# Mutational analysis of a minibinder against NADH-quinone oxidoreductase subunit E

The target was NADH-quinone oxidoreductase subunit E from a Gammaproteobacteria bacterium.

Target sequence: MLKRVREDQSKSGSSPSDRHSELTRFVDRVGGLMHALNWLKEEYGYVDASWIPTLADVFNISQAEVRGVISFYHDFKLKPPAVHTIKICQAEACQSLGARQLTKDIEAKFGTNLGSRTSDNRVELEAIYCLGLCAVGPSVQVDDRLIARATPDSVSLSIE

Starting binder sequence: SPSFEEKVEEILDEFAVDGEISVEKLKLMMPYLYEIALQEFRGASEEEREKAKEFLKEEIRAYVRKHIKNPQEAEEILEMLEDQVDEIFALIAQ

In silico complex, binder last:
Amino acid sequence: MLKRVREDQSKSGSSPSDRHSELTRFVDRVGGLMHALNWLKEEYGYVDASWIPTLADVFNISQAEVRGVISFYHDFKLKPPAVHTIKICQAEACQSLGARQLTKDIEAKFGTNLGSRTSDNRVELEAIYCLGLCAVGPSVQVDDRLIARATPDSVSLSIE
Amino acid sequence: SPSFEEKVEEILDEFAVDGEISVEKLKLMMPYLYEIALQEFRGASEEEREKAKEFLKEEIRAYVRKHIKNPQEAEEILEMLEDQVDEIFALIAQ
Repeated sequence: MLKRVREDQSKSGSSPSDRHSELTRFVDRVGGLMHALNWLKEEYGYVDASWIPTLADVFNISQAEVRGVISFYHDFKLKPPAVHTIKICQAEACQSLGARQLTKDIEAKFGTNLGSRTSDNRVELEAIYCLGLCAVGPSVQVDDRLIARATPDSVSLSIE
Repeated sequence: SPSFEEKVEEILDEFAVDGEISVEKLKLMMPYLYEIALQEFRGASEEEREKAKEFLKEEIRAYVRKHIKNPQEAEEILEMLEDQVDEIFALIAQ
């Protein structure tokens, strides 16, 4: 009875029966699909698209409807994160210190636009608004590291 | 099982815990309301969806005006949230 082991829950490769049983505890909750989605995000860091068929089955809605709920809440990701995430501050204080030009230079250096990722999935560029953290701007966050007075070179070096 | 109205009130009550409410917390609430509306009204008639939409807007108005003290701030937040309610029901109608 106590032998239910989550042997590999860090990967999105759990068996379909394990996935179904993990989700059924949310079925009777008000907002159960959202609670399940938040649980997946907490457990795995993102909502792998391979969960969508199981979510649809458990909550008795279409896969398109599951995707609609996910897309309405923009914090959910359906893909593994890029190897590196570069968050570039767009706050007004950072703009006065050159963040607009820094953003363009970073986009050119990595060959992708803000809000997108490189074709090899190594780098993802995101906007961030960091009020009060821009005193030493322009600021960039690379993964978990803050870079003050960022330049395209200092950002590029941080992921090498 | 609880009615649509009871489910909406339950979600609103969950997000009222700790008294003070922020725009970020209100934005987190909206996908829960979308899920509830989707499950209750997919395949419903246009008349049923319009009634549900107006009920949800009225509940959100009462909720925001109760918990956001500054009237100008409350009305700005309401404009955003009511637009999201319109979007929710447009998506469900597809």

All structures and binding outcomes described here were predicted by computation rather than measured.

## 1. Y34E/K69G

Y34E/K69G, compared with the starting design, was predicted to reduce affinity for the target sharply. Binder Y34, in helix 2, had rested against target G68, V69 and F72, whereas binder K69 lay in a loop without lasting target contact. The variant could not be placed reliably on the target. Exchanging an aromatic ring for a carboxylate on a nonpolar surface was the likelier cause, although the two mutations were not separated.

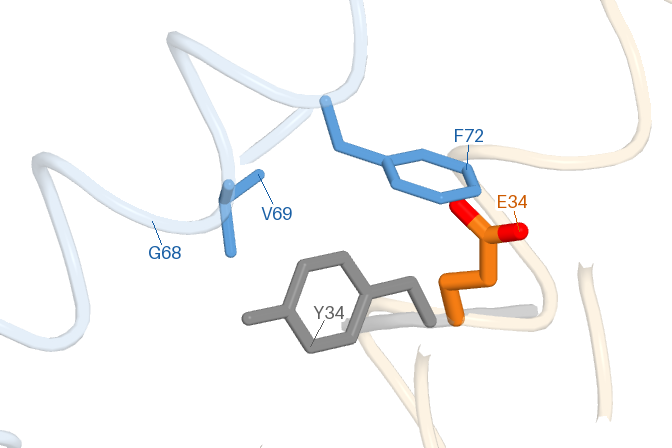
Y34E overlaid on the earlier pose, with the old side chain in gray, the new one in orange and target G68, V69 and F72 in blue. Dashes in these pictures mark polar contacts in a single prediction; the text goes by what most predictions agree on, which may be fewer bonds.

## 2. Y34K

When the binder took on Y34K, its predicted engagement with the target was severely impaired. With the tyrosine removed from target G68, V69 and F72, no dependable binding mode emerged. Since variants of either charge fared badly, this patch probably needed the broad, uncharged face of the ring.

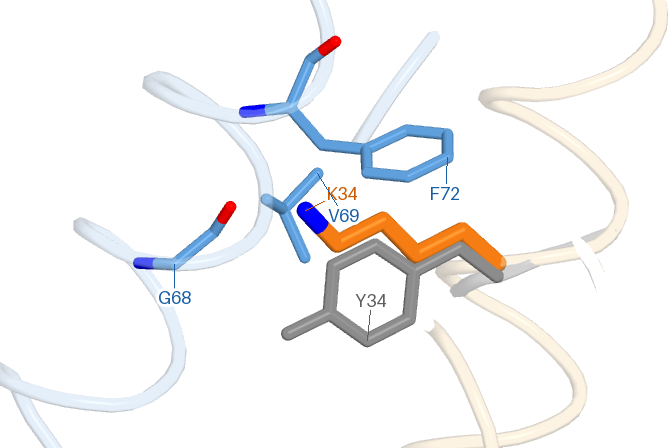
Y34K overlaid on the earlier pose, beside target G68, V69 and F72.

## 3. P31H

In the P31H variant, modelled recognition of the target was far poorer than in the running best. Binder P31, in helix 2, had nestled among target M34, F72 and Y73, and the histidine variant had no well-defined position on the target. A larger, polar ring was probably difficult to accommodate among these hydrophobic side chains.

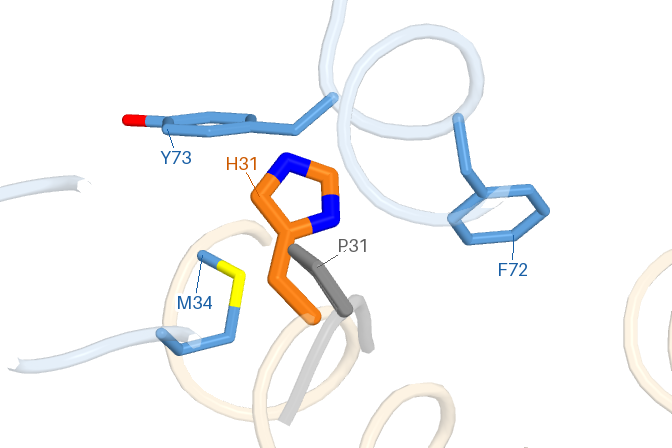
P31H superimposed on the earlier pose, with target M34, F72 and Y73.

## 4. L28I/L38V

L28I/L38V, compared with the running best, was predicted to reduce affinity for the target. Both helix 2 positions kept their partners, with binder I28 against target Y73 and binder V38 against target E65, so the contacts did not explain the decline. Beta-branched residues generally suit helices less well than leucine, which may have contributed, but neither mutation was tested alone.

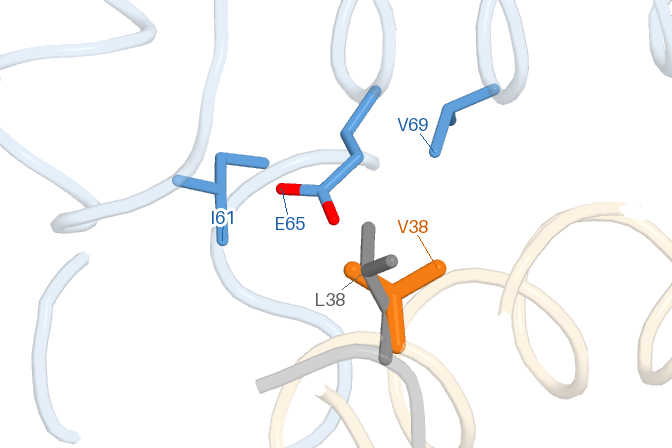
L38V with target I61, E65 and V69.

## 5. E35F

With E35F in the binder, engagement with the target was expected to be impaired. Binder E35, in helix 2, had lain against target G31 and L33 and hydrogen-bonded to the backbone of G32, L33 and M34. These residues begin a target helix, where exposed amide groups and the helix dipole typically favor a carboxylate.

Phenylalanine touched target G31, G32, L33, F59 and I61 but formed none of those bonds, and binder P31 lost contact with target F72. The wider nonpolar contact apparently did not compensate.

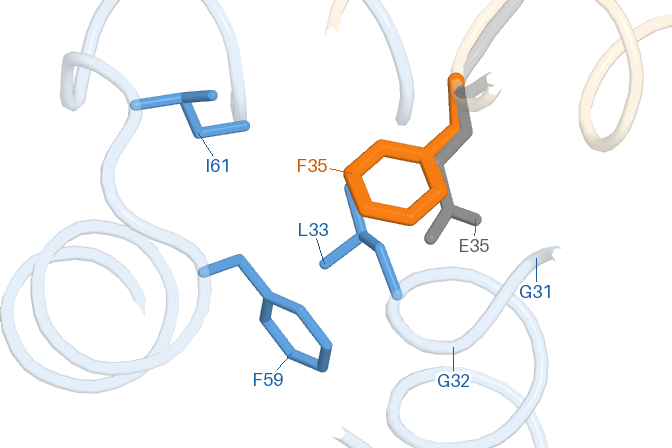
E35F with target G31, G32, L33, F59 and I61, the old binder overlaid on the new pose.

## 6. E10R/Y34A

In the E10R/Y34A variant, predicted recognition of the target fell far below that of the running best. Binder E10, in helix 1, had contacted target V30, and binder Y34 had covered target G68, V69 and F72. No trustworthy arrangement of the new complex was obtained. Loss of the ring would fit the earlier variants at position 34, though an effect of the charge reversal at position 10 could not be excluded.

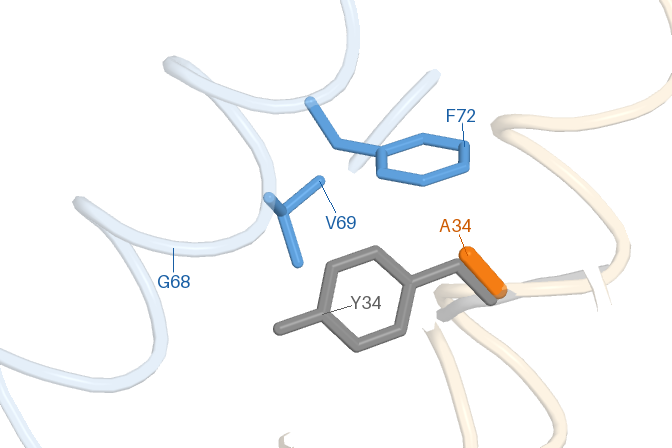
Y34A overlaid on the earlier pose, facing target G68, V69 and F72.

## 7. I11Y

I11Y, compared with the running best, was predicted to reduce affinity greatly. Binder I11, in helix 1, had met target V30 together with binder K7, E10 and I36. After the mutation, the placement of the binder became uncertain. Tyrosine may have been too bulky for this cluster, crowding either the target loop or the binder's own helices.

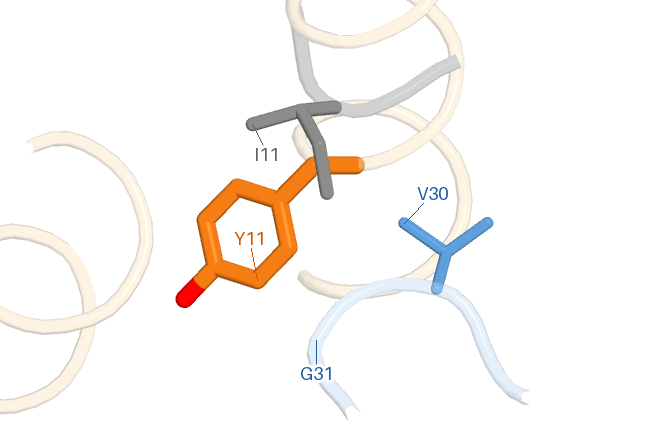
I11Y near target V30 and G31.

## 8. M80E/L91R

When the binder took on M80E/L91R, its computed engagement with the target was enhanced, and this variant replaced the starting design as the running best. Both positions lay in helix 4, and position 80 made no persistent target contact before or after. Binder L91 had only grazed target F72, whereas R91 lay against that ring and hydrogen-bonded to target S71 and the backbone of G68.

Arginine offers a long stem for packing and a tip rich in hydrogen-bond donors, which plausibly suited this mixed surface. The contacts pointed to L91R, but its contribution was not isolated from that of M80E.

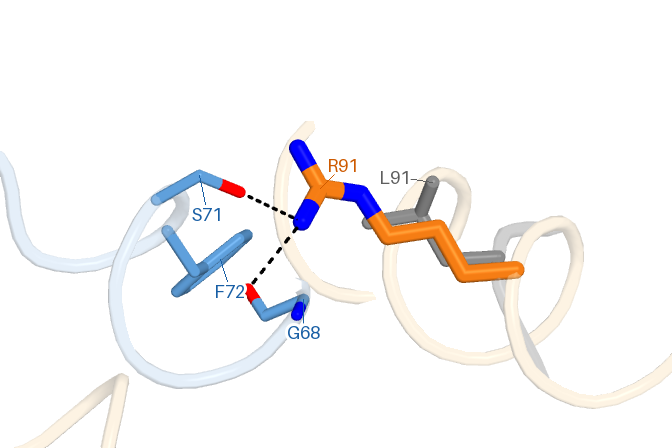
L91R with target G68, S71 and F72.

## 9. E87N

In the E87N variant, predicted recognition of the target was about equal to that of the running best. Binder E87, in helix 4, had leaned on target F72, which the shorter asparagine scarcely reached. Elsewhere, binder R42 gained packing against target E65. Neither the charge nor the contact at position 87 appeared essential, and the mutation was not carried forward.

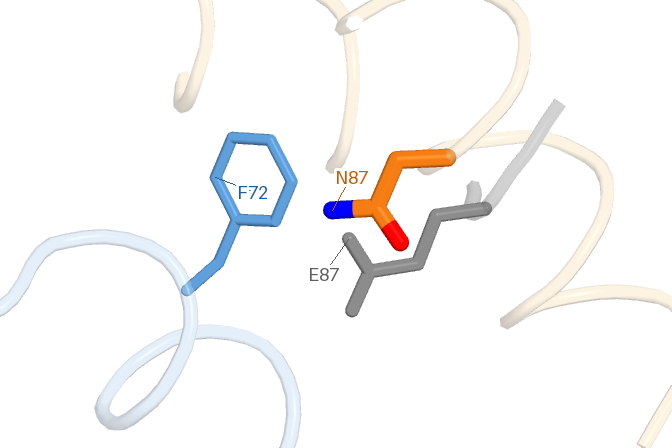
E87N beside target F72.

## 10. E10Y

E10Y, compared with the running best, was predicted to enhance affinity for the target and was retained alongside M80E/L91R. Both the old and new helix 1 side chains contacted target V30, but an aromatic ring probably made a better partner for valine than a charged glutamate did. The gain came despite the loss of a hydrogen bond from binder R42 to the backbone of target N60.

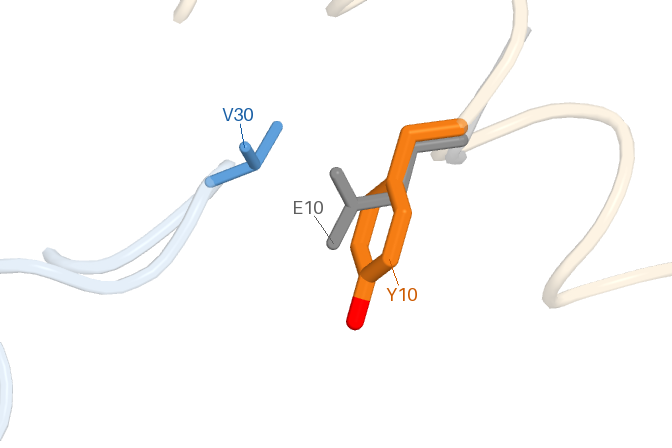
E10Y beside target V30.

## 11. Q39F

With Q39F in the binder, engagement with the target was expected to be roughly preserved. Binder Q39, in helix 2, had only brushed target F59 and I61, and phenylalanine settled against both. The contacts did not reveal why this chemically reasonable pairing brought no clear benefit. Q39 was kept.

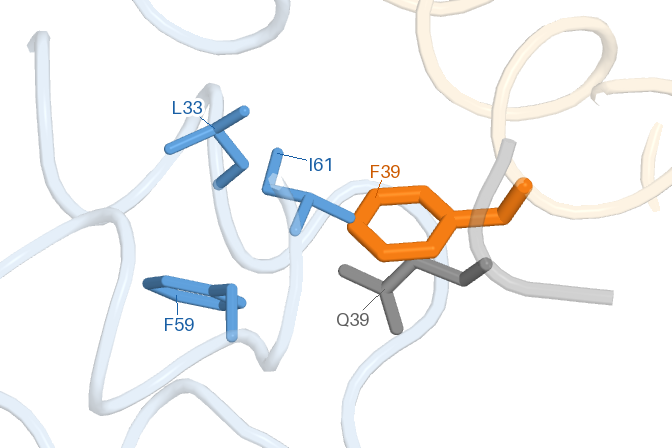
Q39F with target L33, F59 and I61.

## 12. P31G

In the P31G variant, modelled recognition of the target roughly matched that of the running best. Proline had fitted against target M34, F72 and Y73, while glycine made only glancing contact with M34 and F72. New contacts, from binder V23 and L26 to target L131 and from binder K27 to target Y73, may have offset the loss. Together with P31H, this suggested that small size mattered more here than the proline ring itself. The running best retained P31.

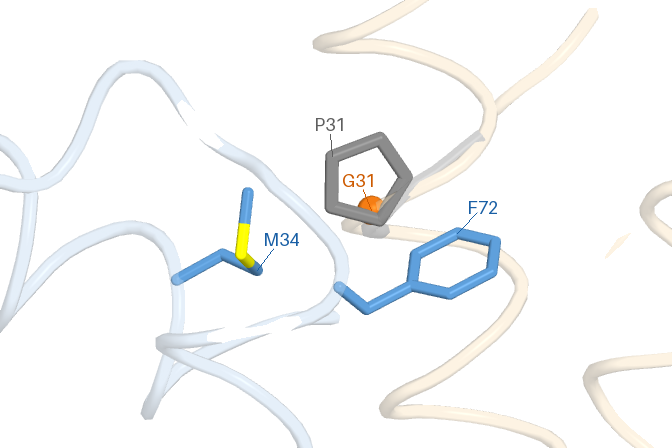
P31G with target M34 and F72, the old binder overlaid on the new pose.

## 13. E35H

E35H, compared with the running best, was predicted to reduce affinity sharply. Histidine contacted target G31, G32, L33 and F59 and kept the backbone hydrogen bonds to G32 and L33, but not the bond to M34. Binder P31 again lost contact with target F72, while binder L38 reached target I61 and binder R42 regained its bond to the target N60 backbone. Partial hydrogen bonding without a negative charge seemed a poor substitute for glutamate at the start of the target helix.

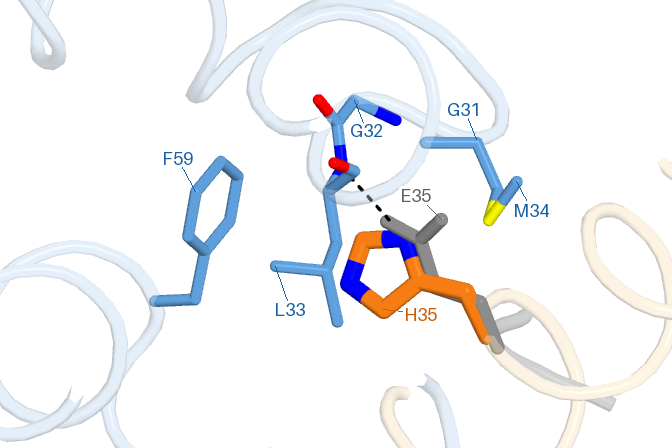
E35H with target G31, G32, L33, M34 and F59.

## 14. E35R

When the binder took on E35R, its predicted engagement with the target was severely impaired. Glutamate had bonded to the backbone of target G32, L33 and M34, whereas the arginine variant yielded no convincing complex. A long, positive hydrogen-bond donor was probably mismatched with backbone amides that are themselves donors, consistent with the preference for a carboxylate suggested by E35F and E35H.

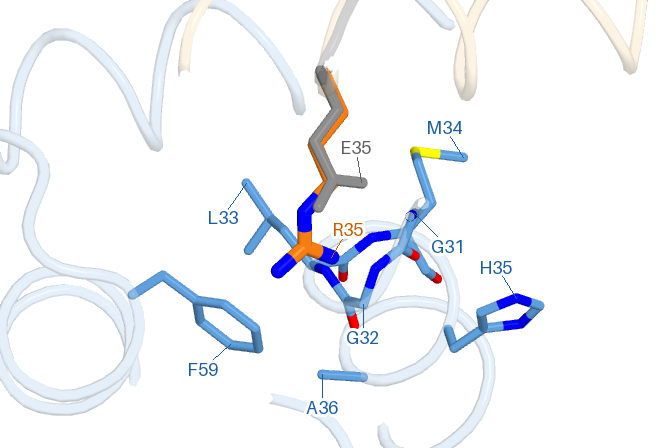
E35R overlaid on the earlier pose, with target G31 through A36 and F59.

## 15. R42E

In the R42E variant, computed recognition of the target was far poorer than in the running best. Binder R42, in the loop after helix 2, had contacted target I61 and formed a salt bridge with target E65. Glutamate lost both interactions and placed its negative charge against E65. Turning an attraction into a repulsion was the most direct explanation.

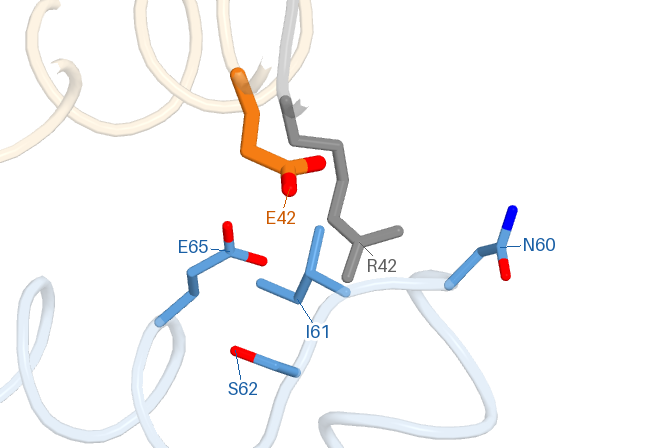
R42E with target N60, I61, S62 and E65.

## 16. E87D

E87D, compared with the running best, was predicted to leave affinity about unchanged and was not adopted. Aspartate kept the charge but gave up most of the contact that glutamate had made with target F72. As with E87N, shortening this side chain cost little, perhaps because other binder residues already covered that ring.

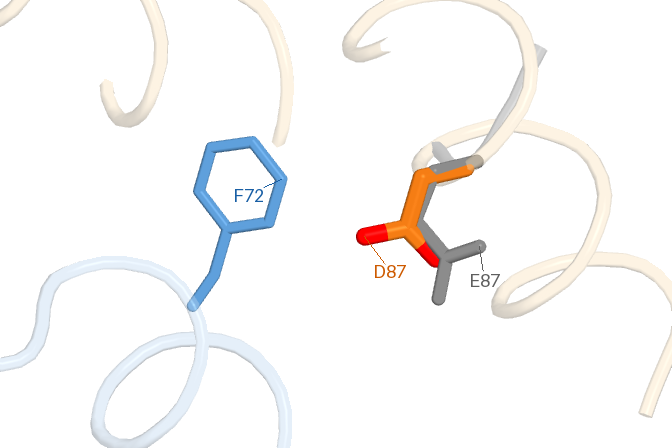
E87D beside target F72.

## 17. L28D

With L28D in the binder, engagement with the target was expected to be enhanced, and the variant became the running best. Binder L28, in helix 2, had made nonpolar contact with target Y73, and aspartate formed a hydrogen bond to that residue instead. A tyrosine hydroxyl is a good donor to a carboxylate, so this position probably gained more from a polar interaction than from the packing offered by leucine or isoleucine.

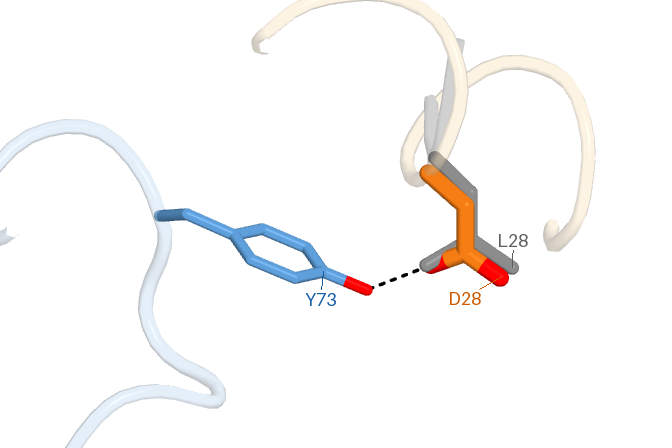
L28D beside target Y73.

## Final design and target preferences

The best design overall carried E10Y/L28D/M80E/L91R. It was predicted to bind far better than the starting design, and its interface was modelled with confidence.

Final binder sequence: SPSFEEKVEYILDEFAVDGEISVEKLKDMMPYLYEIALQEFRGASEEEREKAKEFLKEEIRAYVRKHIKNPQEAEEILEELEDQVDEIFARIAQ

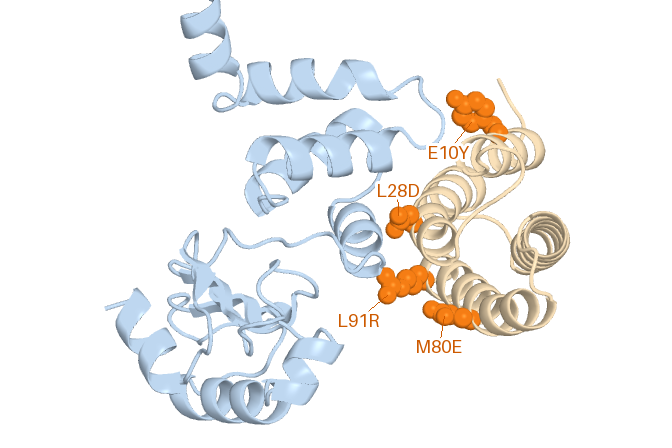
The final complex, with the target in pale blue, the binder in pale orange and the E10Y/L28D/M80E/L91R side chains as orange spheres.

The predictions favored an interface built around binder helix 2 and the loop after it. They called for glutamate at position 35 to meet the backbone of target G32, L33 and M34, tyrosine at 34 to cover target G68, V69 and F72, a small residue at 31 beside target M34 and F72, and arginine at 42 to pair with target E65.

Around this core, they favored tyrosine at binder position 10 and isoleucine at 11 against target V30, and a hydrogen-bond acceptor, aspartate, at 28 for target Y73. Arginine at 91, reaching target G68, S71 and F72, was also favored, although it was only examined together with M80E. Binder positions 39 and 87 tolerated the mutations tried without benefiting from them.

In the binder, the predictions argued against added bulk at 11 or 31, removal of the ring at 34, aromatic or positive side chains at 35, the beta-branched pair L28I/L38V, and a negative charge at 42 facing target E65.